# Minibinder variants against a nitrogen-fixing NifU domain protein

Target sequence: MIDDLYSAKILTLVANMPRAGRLPAPDASSEKVAKLCGSKITVDVVVEDGKVVDFAQDVSACALGQAAAAILGRNVIGADLSDIELARDSLTAMLKTNGSPPAGRFAELAVLEPVKDYPARHASTLLAFEATVEAVRKATGAAETRTSTAGAA

Starting binder: SEIERMLLRTAQRYLGQSKRRLAITERDLREAESEDVADLRQFIRELQVDIAQLQGAVRHYQRLLAQ

Folding the sequences together gives this model.
């Protein structure tokens, strides 16, 4: 059950991390850790009108987690929460239950289909998307709180 | 070429990372609680595959660059 994971395509993806670093004034941040491999990702987002308009990620992960984070960073600007949740759910299904590859803005995730055979890495591979779902939920919840407070009087 | 040098450097970086993670994971296995053993053993097997594939990639790009 050995697939060639370290193709030129995967090596190219992990060579340079898109949007690496931290934002100076994000609307929200999230940090997630994959327990087994010790991967850690911190995501910062700025959200306007329900869409991600700025994004940064501090990624310390295995190559497969790095590849997933790279695809996320290349495609996340303009996404709303449901786009990111669908990508997370489709990626989960592709890896764990032989589901169809993700479609749409995150369709590059299909290159990670061989990771279905590497179950110890599933958590690391999902980590960037899970952190981003949480960060965008926080940013959206914070905006809703400001609107509710401003309307009270 | 410049692309082949980038791919070599990237393969070397992740080869080193995988070797370090393997050593850490082998230590963790020696101290693991019973519910964690199967997951750690699976990860060790996967890291060994990673290392073999990354070593092959390194050799491949070294040969291309020597031409």
């Amino acid at each position: 059950m050995i697939d060639d994971l370290y193709s030129a395509k995967i090596l190219t993806l992990v060579a340079n991390m898109p949007r690496a670093g931290r934002l100076p004034a994000p609307d929200a941040s999230s940090e997630k850790v994959a327990k087994l491999c010790g991967s850690k990702i911190t995501v910062d987002v700025v959200v306007e009108d329900g869409k991600v308009v700025d994004f940064a990620q501090d990624v310390s992960a295995c190559a497969l987690g790095q590849a997933a984070a790279a695809i996320l960073g290349r495609n996340v600007i303009g996404a709303d929460l449901s786009d990111i949740e669908l990508a997370r759910d489709s990626l989960t299904a592709m890896l764990k239950t032989n589901g169809s590859p993700p479609a749409g803005r995150f369709a590059e995730l299909a290159v990670l289909e061989p990771v279905k055979d590497y179950p110890a890495r599933h958590a690391s591979t999902l980590l960037a998307f899970e952190a981003t779902v949480e960060a965008v939920r926080k940013a959206t919840g914070a905006a809703e709180t400001r609107t509710s407070t401003a309307g009270a009087a | 070429s410049e692309i082949e040098r980038m791919l070599l450097r990237t393969a070397q970086r992740y080869l080193g990372q995988s070797k370090r993670r393997l050593a850490i994971t082998e230590r963790d296995l020696r101290e693991a609680e019973s519910e964690d053993v199967a997951d750690l053993r699976q990860f060790i097997r996967e890291l060994q595959v990673d290392i073999a594939q990354l070593q092959g990639a390194v050799r491949h790009y070294q040969r291309l660059l020597a031409q």

All structures and binding outcomes here come from computed models of the complex, not from measurements.

## Binder helix 2 and the target's Ala120 and Arg121

The replacements L7V, R13Y, E46L and Q53N sharply reduced predicted binding relative to the parent, here the starting design. The variant could not be placed reliably on the target. In the parent, binder Glu46 lay against target Tyr118 and Ala120, hydrogen-bonded to the Ala120 backbone and formed a salt bridge with Arg121. Leucine can make neither polar interaction, a plausible cause, although the other replacements also altered contacting residues.

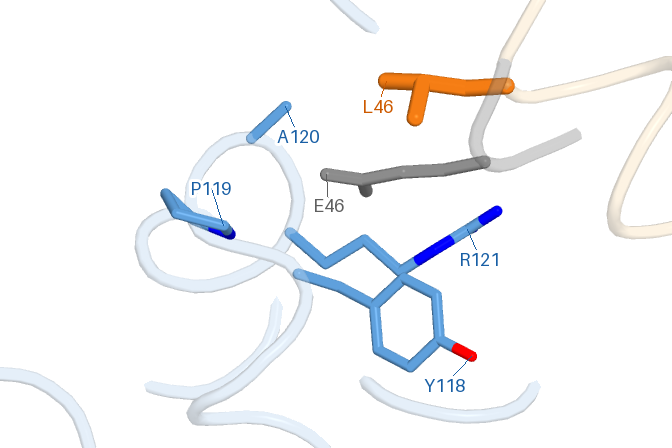
E46L near target Tyr118, Pro119, Ala120 and Arg121, with the old side chain gray, the new one orange and target residues blue. Each close-up shows one of several predicted models, with close polar atoms joined by dashes; the discussion ignores those that don't recur across predictions.

A variant carrying R13K, Q17M, F43Y and L47S scored below the parent. On helix 2, binder Tyr43 kept the phenylalanine's packing against target Leu36, Cys37, Ala120 and Arg121, and binder Ser47 added a hydrogen bond to Arg121. On helix 1, Lys13 lost the arginine's hydrogen bonds to the backbone of target Val14 and Ala15, and Met17 lost the glutamine's bond to the target Ala61 backbone. Those losses may have outweighed the gain.

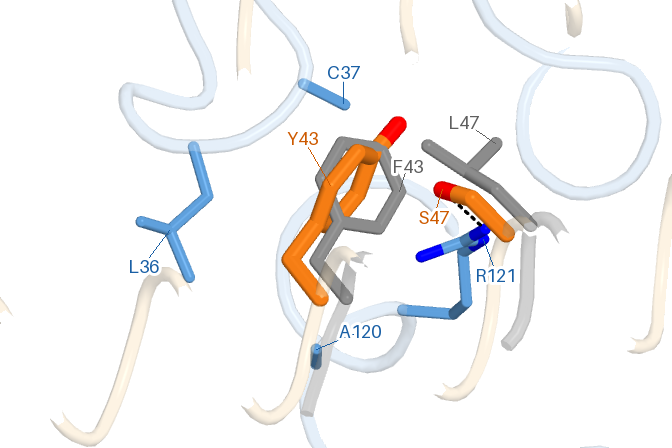
F43Y and L47S with target Leu36, Cys37, Ala120 and Arg121.

Together, R13N, R21E, F43I and L54P were predicted to destabilize the complex severely, and no dependable binding mode emerged. Binder Arg21 had donated a hydrogen bond to the target Cys37 backbone, which a glutamate side chain cannot do. Binder Leu54 had rested on target Tyr6, and proline there may have distorted helix 2. The effects of Asn13 and the branched Ile43 could not be separated from these.

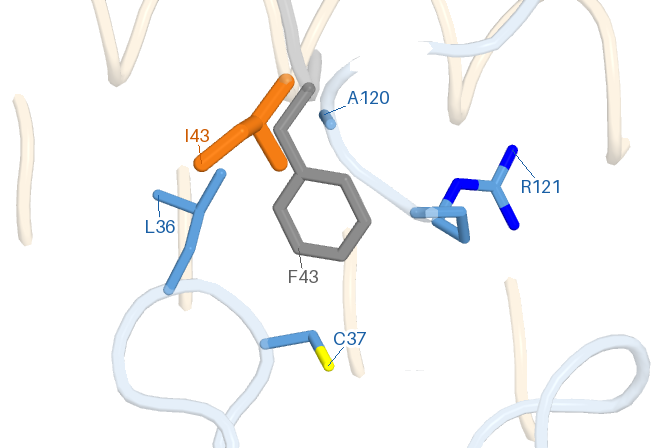
F43I near target Leu36, Cys37, Ala120 and Arg121, with the variant superimposed on the parent's pose.

## Binder helix 1 and the target's Val14

With Y14R and E46L, predicted affinity decreased steeply, and the binder's position was again uncertain. Binder Tyr14 had covered target Val14, Ala63 and Gln66 and hydrogen-bonded to Gln66. A flexible, charged arginine probably suited that largely nonpolar patch poorly, but losing the Glu46 salt bridge could also account for the result.

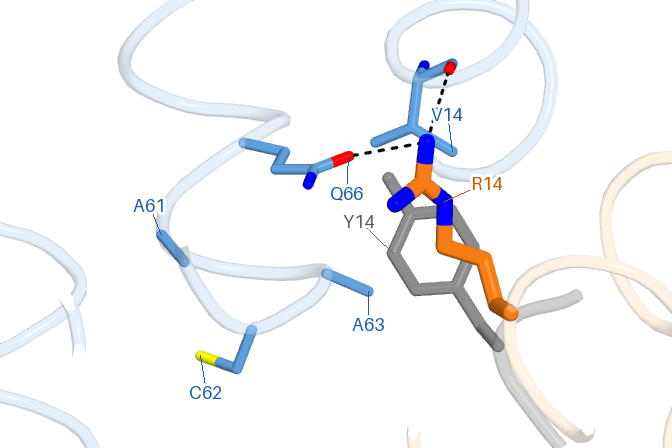
Y14R beside target Val14, Ala61, Cys62, Ala63 and Gln66.

The pair T10K and R13V was predicted to weaken binding. Binder Thr10 had packed against target Leu11, Val14 and Ala15. Lysine hydrogen-bonded to the Val14 backbone but left Leu11, while binder Val13 could not replace the arginine's backbone bonds. Binder Tyr14 gained contact with Leu11, but binder Met6 and Ala11 lost theirs with target Thr12 and Leu11, respectively, suggesting a looser fit of helix 1.

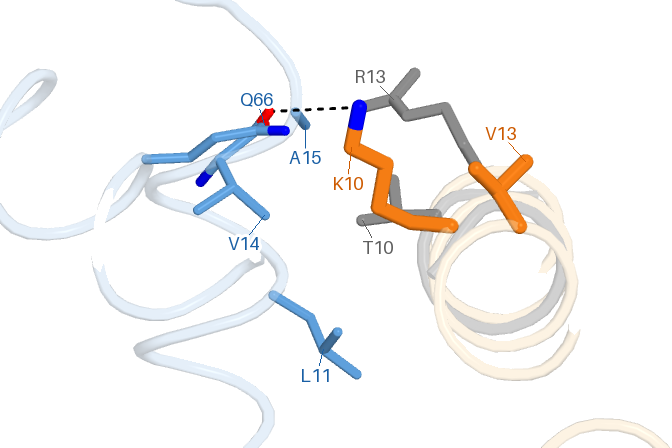
T10K and R13V opposite target Leu11, Val14, Ala15 and Gln66.

## The target's Cys37, Tyr6 and Ala63 surfaces

F43L and L54F improved predicted binding, and this variant became the parent. Binder Leu43 still packed against target Leu36, Cys37 and Ala120, though no longer against Arg121. Binder Phe54 kept the leucine's contact with target Tyr6 and also reached Leu11, which binder Ala11 ceased to touch. A ring spanning these hydrophobic side chains may have helped, but neither replacement was tested alone.

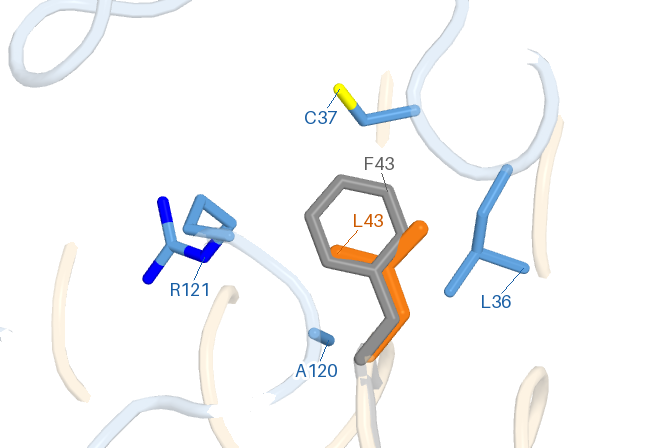
F43L among target Leu36, Cys37, Ala120 and Arg121.

Combining L7W, R13M, Y14I and Q53K gave a variant that scored below this new parent. Binder Trp7 kept contact with target Leu11, reached Ala8 and hydrogen-bonded to Thr12. Binder Met13 lost the arginine's backbone bonds, Ile14 fell short of target Gln66, and binder Gln17 switched from the Ala61 backbone to Gln66. Binder Lys53 gave up the glutamine's bonds to the backbone of target Leu5 and Tyr6, turning toward Ile2 and Tyr118. The new contacts apparently did not make up for the old.

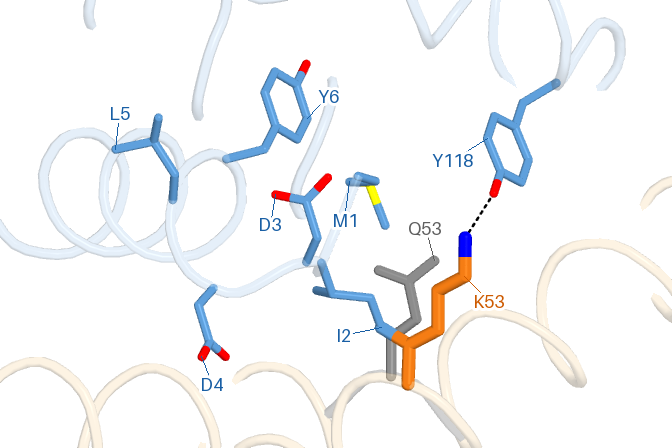
Q53K near target Ile2, Asp3, Asp4, Leu5, Tyr6 and Tyr118.

Predicted binding was essentially unchanged by R13K, Y14H, D39S and Q42E, so the parent was kept. Binder Ser39 and Glu42 preserved the packing on target Leu36 and Pro119, respectively. Binder His14 touched only target Ala63, and Lys13 and Gln17 both went without backbone bonds, while binder Glu46 gained one to target Arg121. The contacts did not fully explain this tolerance, which suggested that the bonds from Arg13 and Gln17 were not indispensable.

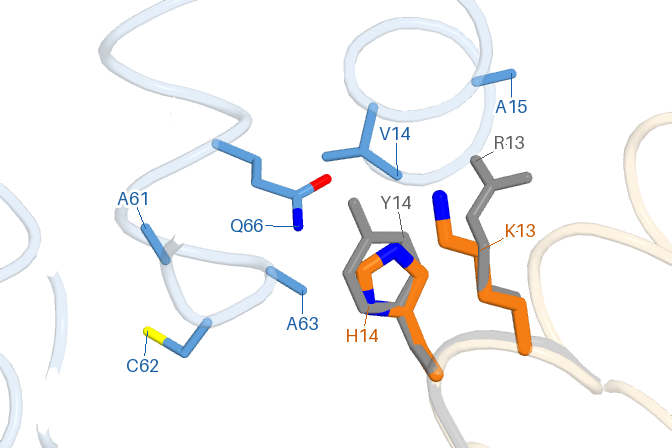
Y14H and R13K with target Val14, Ala15, Ala61, Ala63 and Gln66.

The set M6S, R21I, L43K and E46G was predicted to weaken binding greatly. Binder Ser6 lost the methionine's packing on target Thr12 and Ala15, and Ile21 lost hold of target Cys37. Binder Lys43 only grazed the hydrophobic Leu36 and Cys37. Binder Gly46 hydrogen-bonded to target Arg121 through its backbone but had no side chain for packing or a salt bridge. The damage was probably spread over both helices.

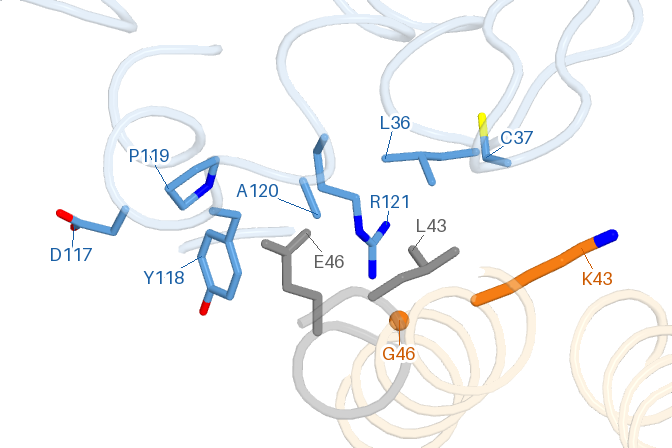
E46G and L43K facing target Leu36, Cys37, Tyr118, Ala120 and Arg121.

Predicted affinity decreased with L7I, R13M, Q17F and D50E. Binder Glu50 reproduced the aspartate's interactions with target Tyr6 and its salt bridge to Arg121, so helix 1 was the likelier source. There, Ile7 kept target Leu11 but lost Thr12, and binder Thr10 slipped off Leu11. The nonpolar Met13 and Phe17 found no lasting contact where their predecessors had bonded to the target backbone.

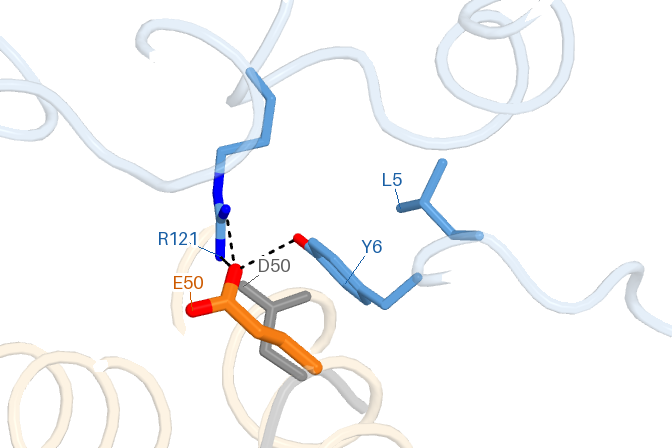
D50E alongside target Leu5, Tyr6 and Arg121.

A variant with R21H and F54W scored far below the parent. Binder His21 retained the arginine's packing and backbone hydrogen bond at target Cys37. Binder Trp54 kept target Leu11 but traded Tyr6 for Ala63. The larger ring may have fitted poorly, or the arginine's charge and reach may have mattered; the modest contact changes did not explain so large a drop.

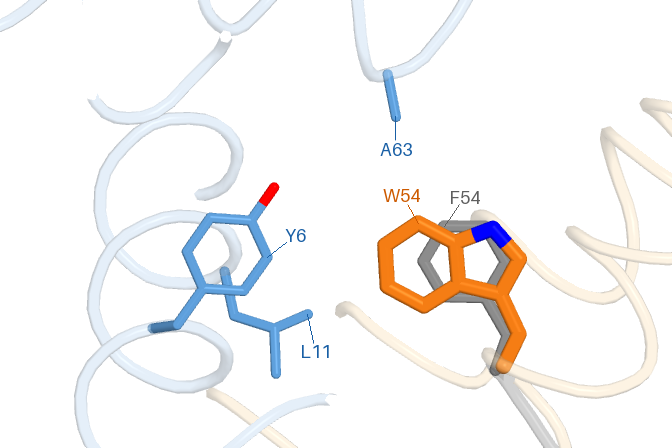
F54W with target Tyr6, Leu11 and Ala63.

## The target's N-terminal loop

Y14F, D50S, Q53K and A57I were together predicted to stabilize the complex, and all were carried into the next parent. Binder Phe14 kept the tyrosine's packing on target Val14, Ala63 and Gln66. Binder Ser50 still hydrogen-bonded to target Tyr6 and replaced the Arg121 salt bridge with a hydrogen bond. Binder Lys53 now lay along target Asp3, Leu5 and Tyr6 and formed salt bridges with Asp3 and Asp4. Binder Ile57 packed on Asp3, whereas the alanine had only brushed target Leu11.

Elsewhere, binder Asp36 gained contact with target Leu36 as binder Leu43 lost it, and binder Thr10 left target Val14 and Ala15. Matching a positive charge to the acidic loop plausibly contributed to the gain. However, Lys53 had pointed elsewhere in the earlier Q53K variant, so its role seemed to depend on the accompanying replacements.

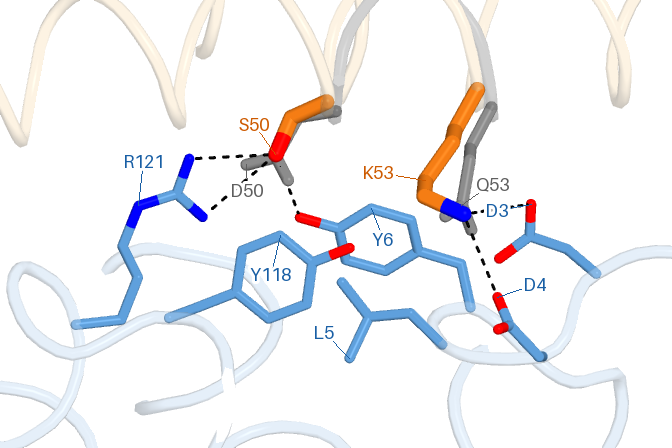
Q53K and D50S with target Asp3, Asp4, Leu5, Tyr6 and Arg121.

L7F with K53R left predicted affinity about the same and was not adopted. Binder Phe7 extended the leucine's contact with target Leu11 to Ala8 and Thr12. Binder Arg53 kept the lysine's salt bridges and added a hydrogen bond to target Tyr118. Either basic residue appeared to suit the loop, and the extra contacts brought no clear benefit.

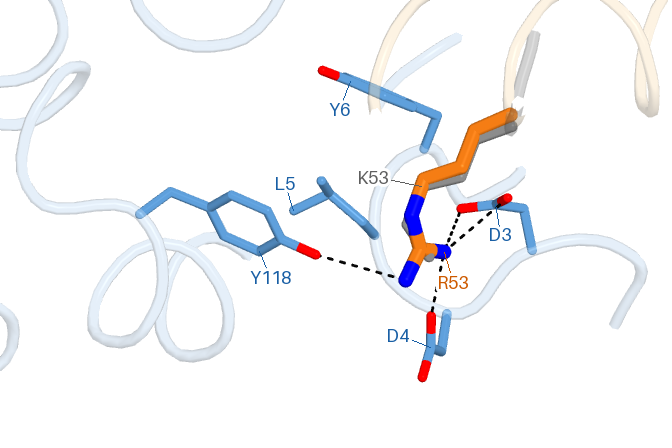
K53R near target Asp3, Asp4, Leu5, Tyr6 and Tyr118.

## Contacts along both binder helices

Predicted binding was heavily reduced by M6T, T10R, L43M and E46M, with no trustworthy model of the complex. In the parent, binder Met6 and Thr10 had touched target Ala15 and Leu11, and binder Leu43 had touched Cys37 and Ala120. Binder Glu46 had bonded to the backbone of target Ala120 and Arg121 as well as forming its salt bridge. Methionine offers similar length without the carboxylate, a likely contributor among these changes.

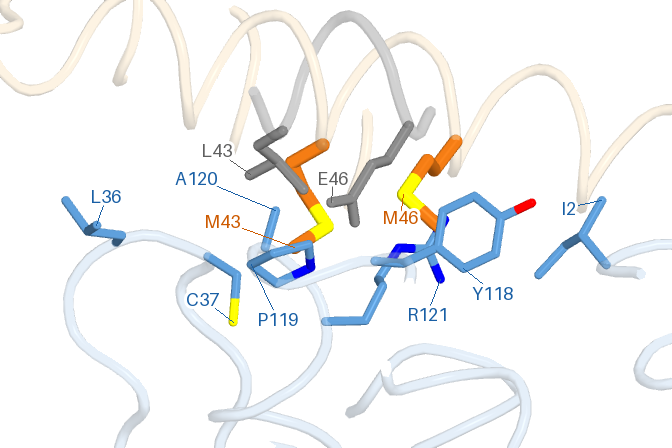
E46M and L43M near target Leu36, Cys37, Tyr118, Ala120 and Arg121.

The replacements R21W and E46K were predicted to destabilize the complex strongly, again leaving its arrangement unresolved. Binder Lys46 would bring a positive charge toward target Arg121, where the glutamate had supplied a negative one. Binder Trp21 put a bulky ring in place of the arginine that had bonded to target Cys37. Either could have been responsible.

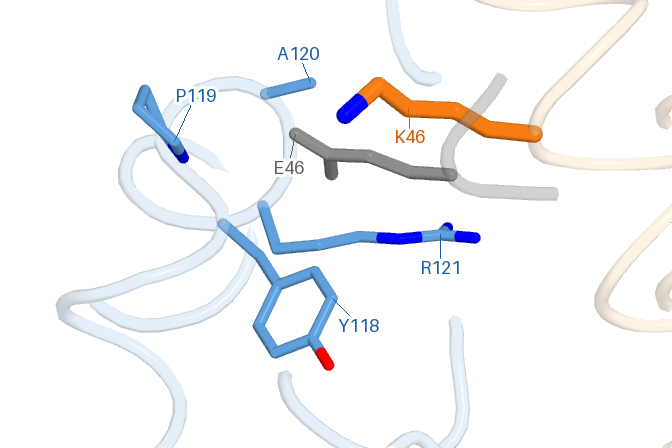
E46K opposite target Tyr118, Pro119, Ala120 and Arg121.

With F14Y and L40T, the variant scored level with the parent, which was retained. Binder Tyr14 matched the phenylalanine's contacts and added target Cys62, suggesting that the hydroxyl mattered little. Binder Thr40 largely withdrew from target Leu36, as did binder Asp36, but binder Leu43 regained that contact and may have compensated.

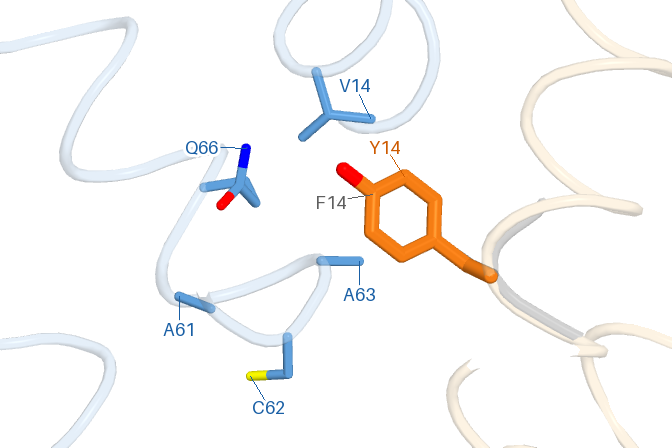
F14Y against target Val14, Ala61, Cys62, Ala63 and Gln66.

L7Q, L47Q, V49A and S50L brought a large decrease in predicted affinity. The polar binder Gln7 lost the leucine's packing on target Leu11, and the smaller Ala49 no longer reached target Tyr118. Binder Leu50 still touched target Tyr6 but could not hydrogen-bond to it or to Arg121. Binder Gln47, like the leucine before it, made only marginal contact with Arg121, so the other replacements were likelier causes.

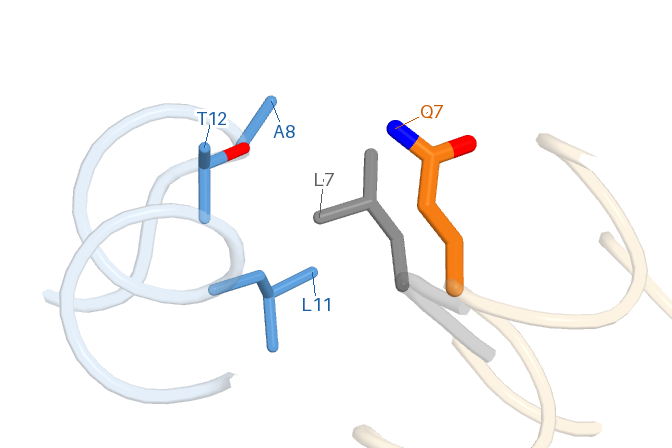
L7Q facing target Ala8, Leu11 and Thr12.

## The interface as a whole

The best design carried Y14F, F43L, D50S, Q53K, L54F and A57I. It scored far above the starting design, and its interface was predicted with confidence.

Final binder: SEIERMLLRTAQRFLGQSKRRLAITERDLREAESEDVADLRQLIRELQVSIAKFQGIVRHYQRLLAQ

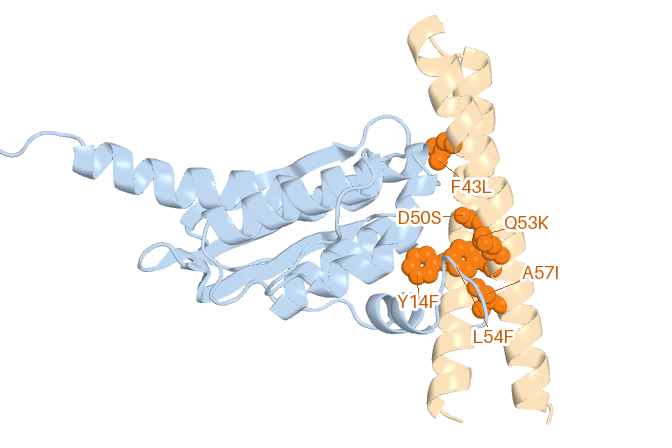
The final complex, with the target pale blue, the binder pale orange and the side chains that differ from the start as orange spheres.

The predictions favored glutamate at binder position 46, facing target Tyr118, Ala120 and Arg121, and arginine at position 21, facing Cys37. Every variant that replaced either had much weaker predicted binding, although neither was changed alone. They also favored a small hydrogen-bonding residue such as serine at binder position 50, between target Tyr6 and Arg121, and lysine or arginine at 53 for target Asp3 and Asp4, with isoleucine nearby at 57.

For packing, the models favored leucine or phenylalanine at binder position 7 against target Leu11, and phenylalanine or tyrosine at 14 over target Val14, Ala63 and Gln66. Binder Leu43 by target Cys37 and Ala120, Val49 on Tyr118 and Phe54 on Tyr6 completed the main hydrophobic contacts. Binder Arg13 and Gln17 supplied backbone hydrogen bonds that appeared less critical, and positions 39, 40 and 42 tolerated the replacements tried.

Judging from these combined replacements, the predictions argued against nonpolar or positive residues at binder position 46, glutamine at 7, lysine at 43, leucine at 50, and proline or tryptophan at 54.